Q: What is the target, and what is the starting design?

A: The target is a bacterial transcriptional regulator, the AbiEi antitoxin of a type IV toxin-antitoxin system, possibly just one domain of it. The binder is a 74-residue miniprotein.

Target: MLLEDGTLKKLSQGLYYYPKITAFGDSPPKEDQLVRSFLKDDRFLLTSPNTYNRLGIGTTQLYNKRTVYNHKRHGEFKLGTRIFDFRMKAHFPKQLTPEFLLVDLVNNLDALGEDKQLILKNVLDKAKNMNTKKLIKSISAYGSIKAKKVFEPLL

Starting binder: MEMLAFWDRGGVTINLIDADIVIEADLADASIDAAFARALRYLTDRRDRRALREMRRHIKREVAEDQRRRRAAQ

Structure prediction before any mutation:
Amino acid sequence: MLLEDGTLKKLSQGLYYYPKITAFGDSPPKEDQLVRSFLKDDRFLLTSPNTYNRLGIGTTQLYNKRTVYNHKRHGEFKLGTRIFDFRMKAHFPKQLTPEFLLVDLVNNLDALGEDKQLILKNVLDKAKNMNTKKLIKSISAYGSIKAKKVFEPLL
Amino acid sequence: MEMLAFWDRGGVTINLIDADIVIEADLADASIDAAFARALRYLTDRRDRRALREMRRHIKREVAEDQRRRRAAQ
Repeated sequence: MLLEDGTLKKLSQGLYYYPKITAFGDSPPKEDQLVRSFLKDDRFLLTSPNTYNRLGIGTTQLYNKRTVYNHKRHGEFKLGTRIFDFRMKAHFPKQLTPEFLLVDLVNNLDALGEDKQLILKNVLDKAKNMNTKKLIKSISAYGSIKAKKVFEPLL
Repeated sequence: MEMLAFWDRGGVTINLIDADIVIEADLADASIDAAFARALRYLTDRRDRRALREMRRHIKREVAEDQRRRRAAQ
């Protein structure tokens, strides 16, 4: 960029970064620090549709966006080289869990490029092998109306 | 000191990452100056202080240009 220091970087419109000088060289800022600076709030959950692949239920698509559940902003914003999809929500956990990811997948399934019927079948199979108490809590706290109906036969 | 500075029409944020300190300002010139002056008080390394002053210079220029463009569009 056009910065005199040579270490100071302009990452995108209005966004400046000064990396820590270490023996390992410069690295990009961690995504959570970018989000924290943008939101002026540390209450958020940074995730991605790619994390659903960790459930092992047949989602294999790769998405170029990060999802940020938060209390302050809604919409897509580019921070540095990455696009973040900020979704304003009243409730989300402090950290990712398999139970939350399963519920979140069902909440968002209509927006994904996956085979809905196949994924829902695999979701129910996965749910049978999860901790029932943790799953019930996640469904109650974070599930959409549709997601609660999907899981209702198992409860 | 790892640092981020960000501005949009909602204000300015200075994040002193190693110190876990976030400083906010609105876009008024005096408010931006006060926020950067406060941030400088946490820095002892000359290079860190120079970098922060450079961030301030760039952000103040960009804010002023944005304000001019907004007035021209009215």

Every structure and binding effect described here comes from prediction rather than measurement.

Q: How does the binder sit?

A: Its first strand pairs with the target's edge, with binder M3, A5 and W7 making backbone hydrogen bonds to target Y18, Y16 and G14. Binder L4 and F6 point toward the target helix bearing Q33, L34 and F38, while the binder's second helix covers target L8, Y16 and Y18. Salt bridges line the rim. Each candidate is compared with the parent sequence, meaning the best design so far.

Q: Do M3A and L4E leave the target bound more firmly?

A: No, far less firmly, by prediction. Binder M3 lies against target Y18, and L4 against target Y17, Q33 and L34. The candidate has no reliable pose, plausibly because it trims one greasy side chain and puts a charge in place of another.

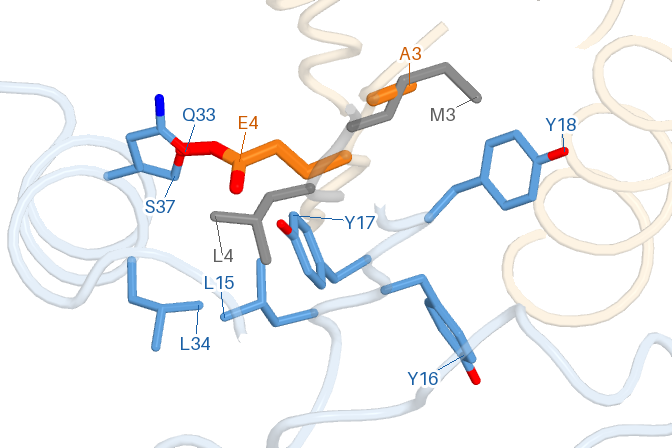
L4E and M3A near target Y17, Y18 and L34, with old side chains gray, new ones orange and target residues blue. The close-ups each come from a single predicted structure, whose polar contacts are dashed; some don't hold up in repeat predictions, and the text doesn't count them.

Q: With E2K and E62M, would the binder hold on more tightly?

A: No, its predicted hold is much weaker. Binder position 2 loses its hydrogen bond to target Y17 and puts a positive charge by target K20, whose salt bridge to binder D18 disappears. Binder M62 still touches target Y16, but gives up the hydrogen bond to it and the salt bridge to target K10.

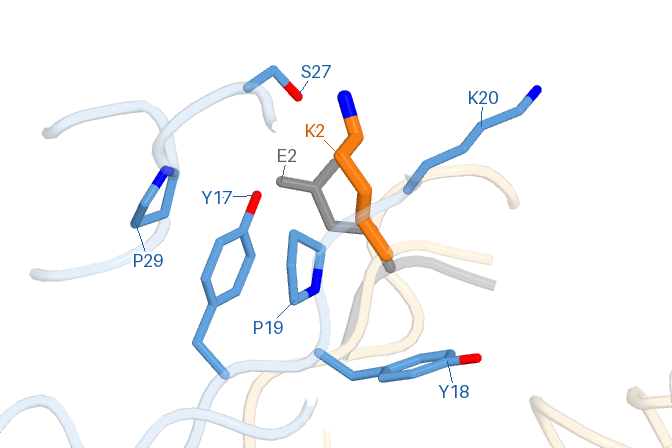
E2K beside target Y17, P19 and K20.

Q: What happens to affinity with L4M and D18I?

A: Predicted affinity falls sharply, and the binder's placement becomes uncertain. Isoleucine cannot keep binder D18's salt bridge to target K20, and flexible methionine may fit less well against target Y17 and L34. Either could be responsible.

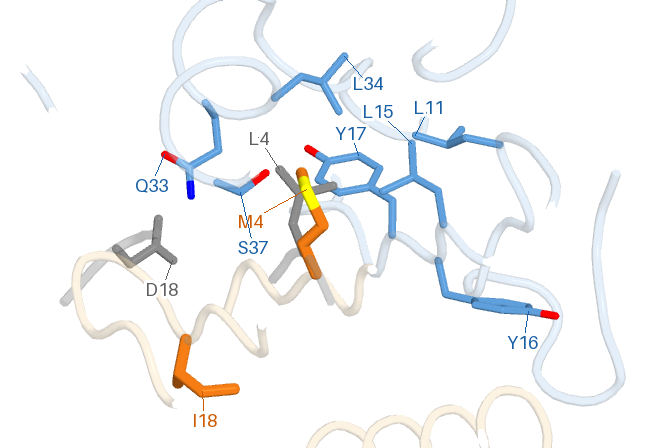
L4M and D18I, with target Y17, Q33 and L34.

Q: What do E2Y, R47E, D48A and R57P do to binding?

A: They severely impair modelled binding, leaving no trustworthy pose. The mutations remove the glutamate that bonds to target Y17, the aspartate against target Y18 and the arginine paired with target E4. Proline may also disrupt the binder's second helix.

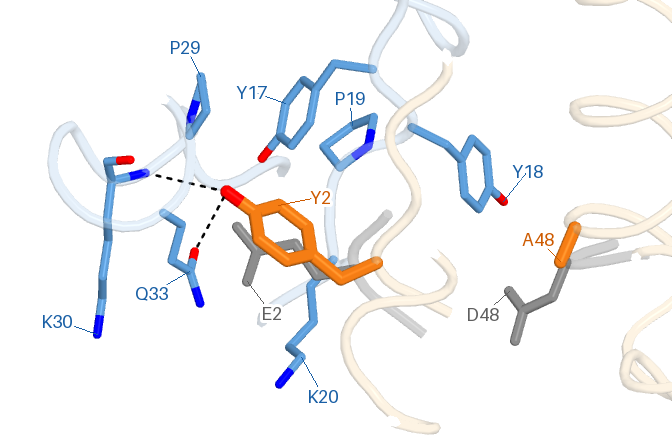
E2Y and D48A near target Y17, Y18 and K20.

Q: Do M3K and R47M leave binding intact?

A: No, predicted binding is badly impaired, with no dependable pose. Binder R47 only grazes the target, whereas M3 rests on target Y18. A charge against that ring is a possible cause, though it is not tested alone.

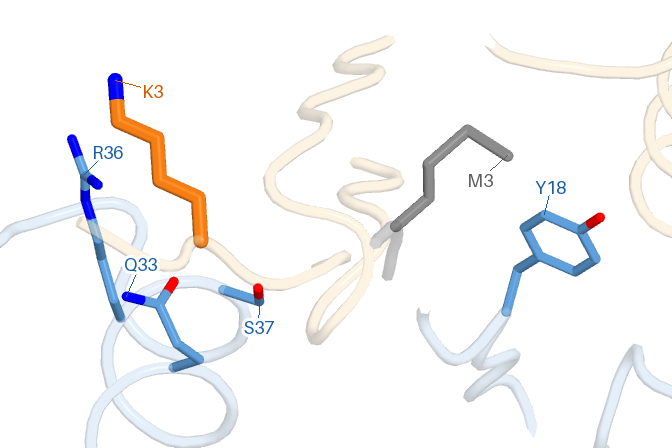
M3K by target Y18, with the candidate laid onto the parent's pose.

Q: Are L4I, A5V, E24A and E54R bad news?

A: Yes, very bad news for predicted binding. Binder I4 keeps leucine's contacts, V5 keeps the strand pairing, and R54 gains a salt bridge to target D5. However, position 54 loses its hydrogen bonds to the backbone of target E4 and D5, and A24 no longer reaches target K40. Binder N15's bonds to target Q33 and S37 also go, as does binder D8's bridge to target R73. One new charge pair apparently cannot cover such losses.

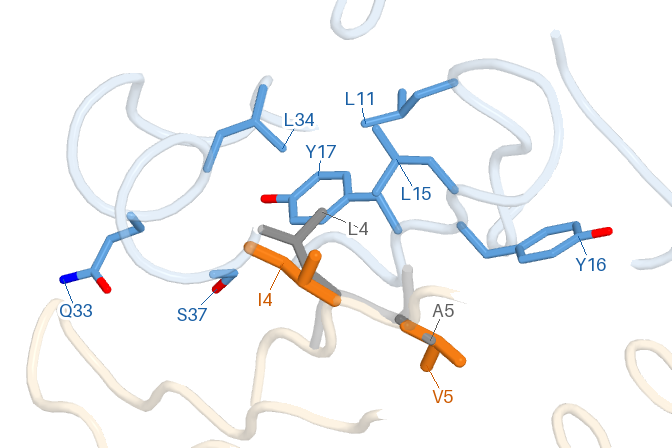
L4I and A5V among target Y16, Y17 and L34.

Q: Is the target bound more firmly with M3F and E24Q?

A: No, about as firmly in the prediction, so the parent sequence stays. Binder F3 keeps both the backbone bond and the packing with target Y18, and Q24 still lies against target K40. That ring gains a hydrogen bond from binder D48 but loses contact with binder M55.

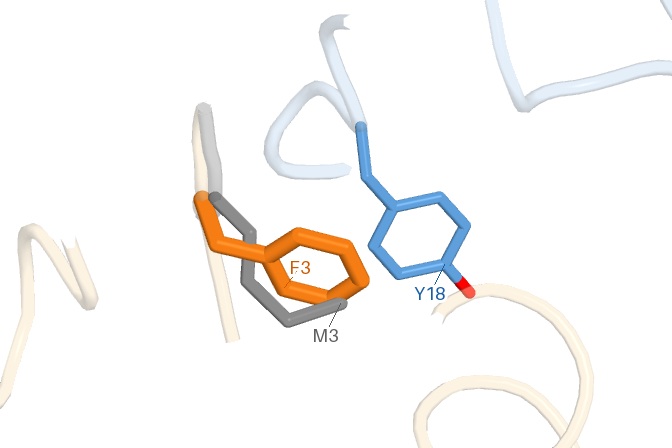
M3F against target Y18.

Q: Would F6D and D18Y give a firmer hold?

A: No, a far weaker one is predicted, without a settled pose. Aspartate brings a charge to where binder F6 meets the nonpolar target L15 and F38, which is probably costly. Tyrosine also forfeits the salt bridge to target K20.

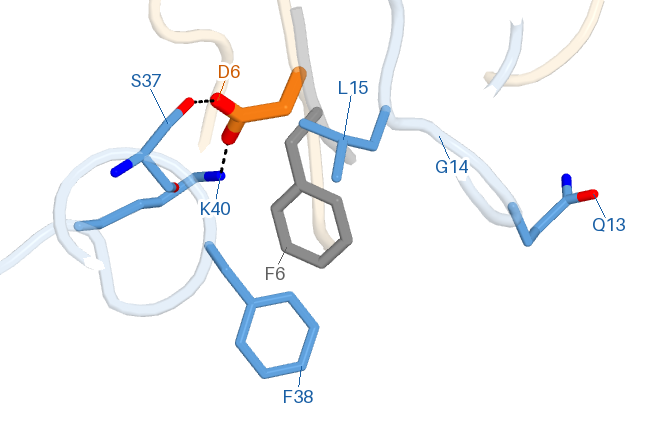
F6D near target L15 and F38.

Q: How does affinity respond to L4P and F6I?

A: Computed affinity drops steeply, and no convincing pose emerges. Both mutations alter binder side chains facing the target helix. Proline suits a paired strand poorly and may distort it, so this says little about isoleucine at position 6.

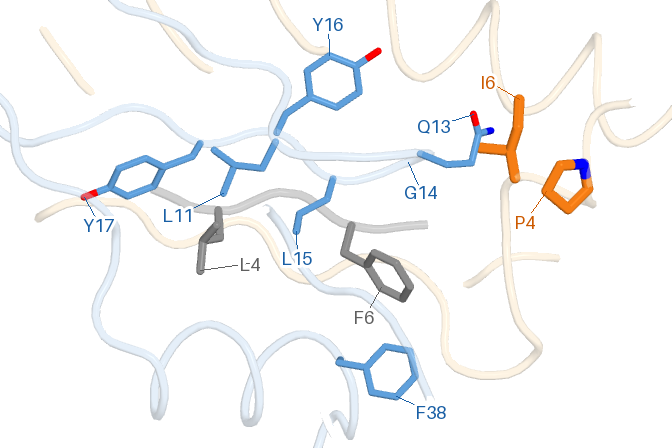
L4P and F6I near target L15, Y17 and F38, with the candidate laid onto the parent's pose.

Q: What is the effect of M1L, E2Y, D20Y and E62F?

A: Predicted binding is greatly impaired, and the pose is unresolved. Binder M1 hardly meets the target, but the other mutations swap acids for bulky rings. They remove the carboxylates that serve target Y17, R36, K10 and Y16, possibly too much polar contact to lose at once.

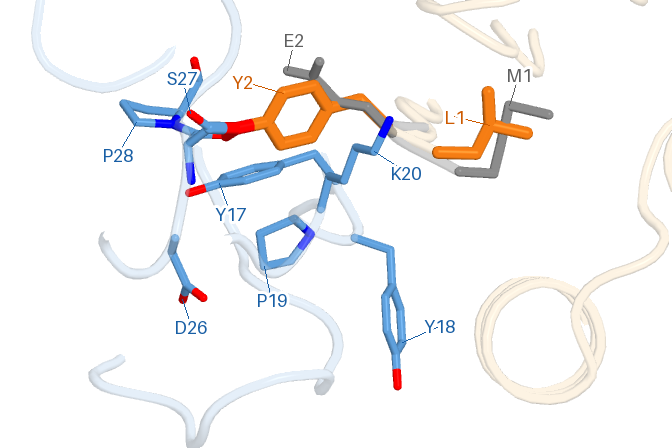
E2Y and M1L near target Y17, Y18 and K20.

Q: Does binding survive M1F and E62A?

A: Yes, it is essentially untouched in the model, and the parent sequence is retained. Binder F1 only brushes target Y18 and P19, and binder D48 gains a hydrogen bond to that tyrosine. Binder A62 lets go of target K10 and Y16, which suggests those glutamate contacts are dispensable here.

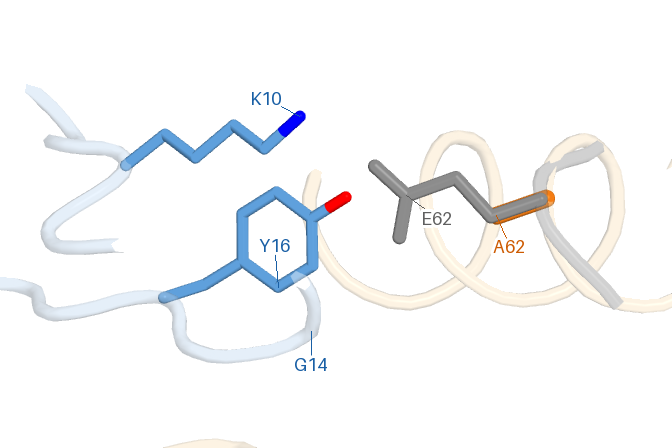
E62A beside target K10 and Y16.

Q: Do F6V, R47E, R61F and E62D spell trouble?

A: No, they are good news for predicted binding, and all four enter the parent sequence. Binder V6 keeps contact with target L15 and F38 and adds S37. Valine favors strands and may sit more comfortably than the large ring. Binder D62 keeps the hydrogen bond to target Y16 without the bridge to K10, while E47 and F61 have little or no target contact. No single mutation can be credited.

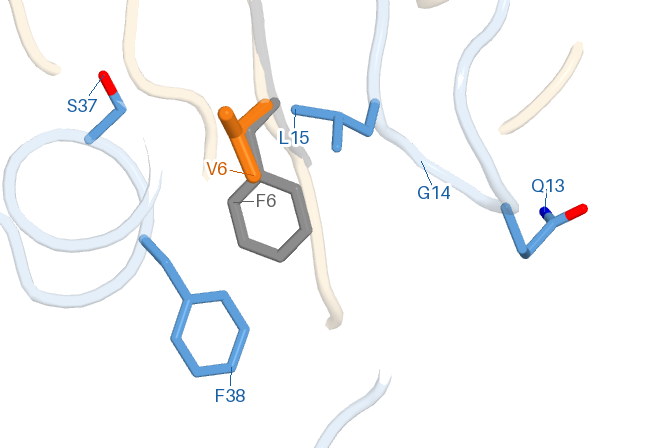
F6V among target L15, S37 and F38.

Q: Do V6L and V22A bind the target more firmly than this new parent sequence?

A: No, much less firmly, as modelled. Binder L6 touches target L15 and F38 but not S37, and binder L4 and N15 lose their contacts with target Q33. The longer side chain may shift the sheet. Binder V22 only skims target R36, though shrinking it could affect the binder's own fold.

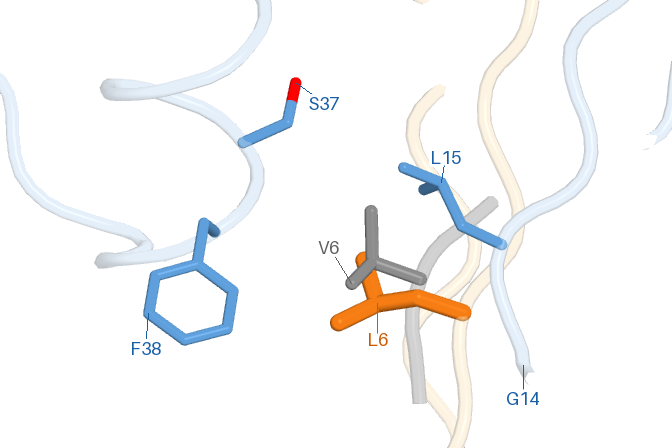
V6L near target L15, S37 and F38.

Q: Would the binder grip better with E2L, D8N, R50G and M55F?

A: No, the predicted grip is far poorer, with no clear placement. Binder position 2 loses the group that bonds to target Y17, and position 8 the charge that pairs with target R73. A rigid ring may crowd the spot where binder M55 nestles among target L8, Y16, Y17 and Y18. Binder R50 has no lasting target contact, but glycine could loosen its helix.

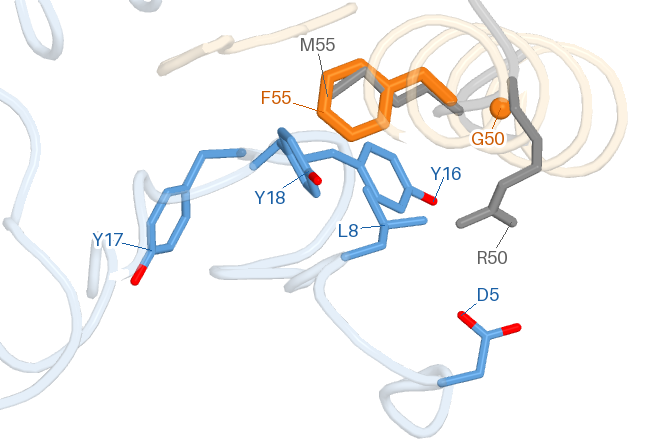
M55F and R50G, with target L8, Y16 and Y18.

Q: Where does affinity go with V6A, I17M, D48E and R50Q?

A: Predicted affinity falls a long way. Binder A6 scarcely reaches target L15 and S37 and loses F38, suggesting it is too small. Binder M17 adds contact with target Y17 and E48 with target Y18, while Q50 stays clear. Meanwhile binder L4, T13 and E24 slip off target Q33, S37 and K40, respectively.

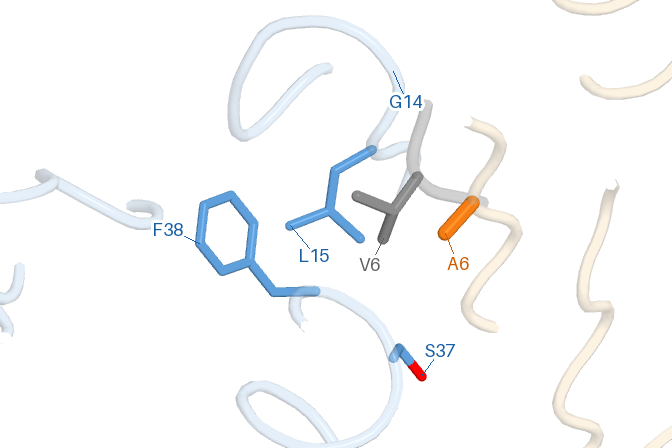
V6A facing target L15, S37 and F38.

Q: What do M3L and D48Y do to the interaction?

A: They impair modelled binding. Binder L3 keeps methionine's contacts with target Y18, and Y48 now leans on that ring too. Binder M55 loses it, and binder L4 trades target Q33 for L15. These contacts do not clearly explain the decline.

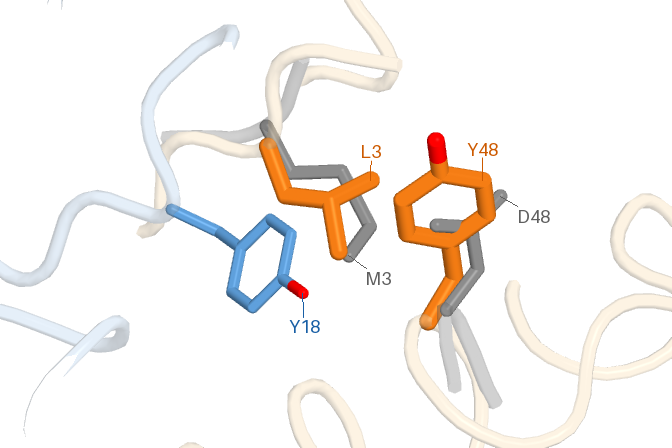
M3L and D48Y around target Y18.

Q: Is binding preserved with L4F and T13N?

A: Yes, and it is predicted to improve, so both join the parent sequence. Binder F4 keeps target Y17, Q33 and L34 and extends to P29 and S37, suggesting that a ring fills this hollow better. Binder N13 gives up threonine's hydrogen bond to the backbone of target S37 but stays against K40. That lysine gains a salt bridge from binder D8 and contact with binder V6, which leaves target S37 and F38. The two mutations' contributions cannot be separated.

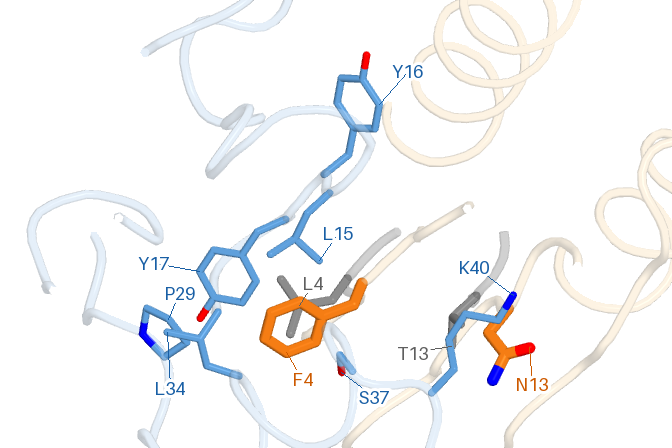
L4F and T13N among target Y17, P29, L34 and K40.

Q: Are V6L, E47R, E54Q and R57Q bad for binding?

A: Yes, predicted binding is weaker. Binder L6 regains target F38, and like charges near target E4 and D5 are removed. But binder Q54 loses the hydrogen bonds to the backbone of those residues, and Q57 loses the salt bridge to target E4. These anchors may matter more than the repulsion, although leucine could share the blame.

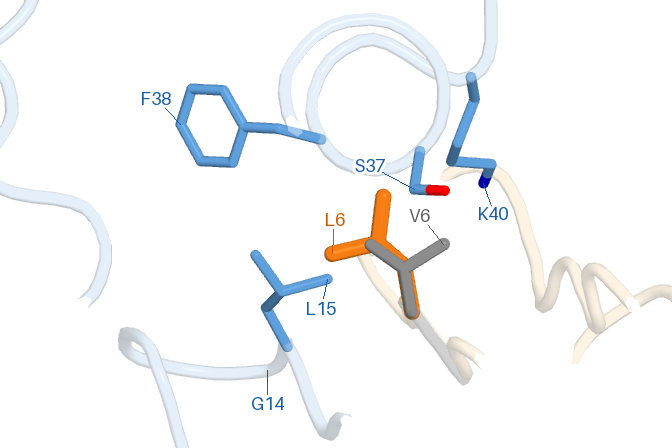
V6L near target L15, F38 and K40.

Q: Do M1A, V6A, G11A and V12A leave the target more firmly bound?

A: No, far less firmly by prediction, and the pose is in doubt. Binder M1 and V12 make only glancing contact. Alanine at position 6 offers less to target L15 and K40, and replacing binder G11 may strain the backbone where it hydrogen-bonds to target K40.

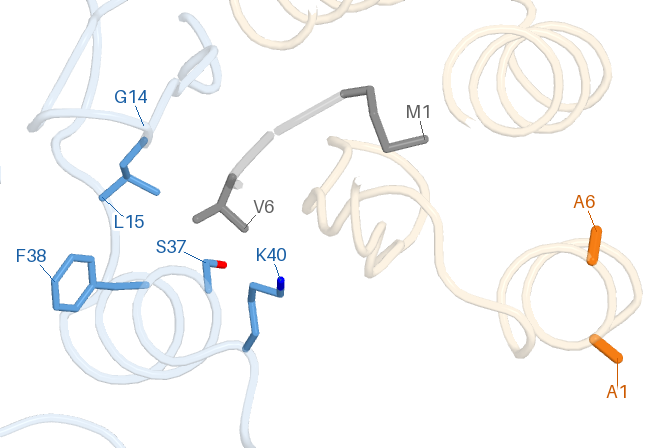
V6A and M1A, with target L15 and K40 and the candidate laid onto the parent's pose.

Q: Which design is best overall?

A: The one carrying L4F, F6V, T13N, R47E, R61F and E62D. It is predicted to bind better than the start, with a confidently modelled interface.

Final binder: MEMFAVWDRGGVNINLIDADIVIEADLADASIDAAFARALRYLTDREDRRALREMRRHIKFDVAEDQRRRRAAQ

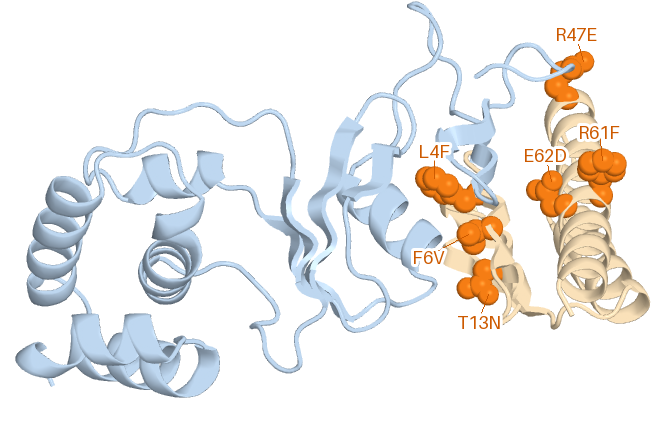
The final complex, with the target pale blue, the binder pale orange and side chains that differ from the start as orange spheres.

Q: What does this target want from a binder?

A: The predictions favor a strand paired through binder positions 3, 5 and 7 with target Y18, Y16 and G14. They favor phenylalanine at 4, against target Y17, P29 and L34, and compact valine at 6, against target L15. Methionine or phenylalanine at 3 suits target Y18, while binder M55, H58 and I59 cover target Y16.

Around that core, the favored design keeps binder E2 for target Y17, D8 for target K40 and R73, D18 for target K20, and E54 and R57 for the target's E4 loop. Binder positions 1 and 62 look more forgiving.

Candidates fare worse with charges at binder positions 3, 4 or 6, proline in the strand or helix, alanine or leucine at 6, or the rim acids at 2, 8, 18 and 54 replaced. Since mutations always come in groups, each preference is an inference about predicted binding.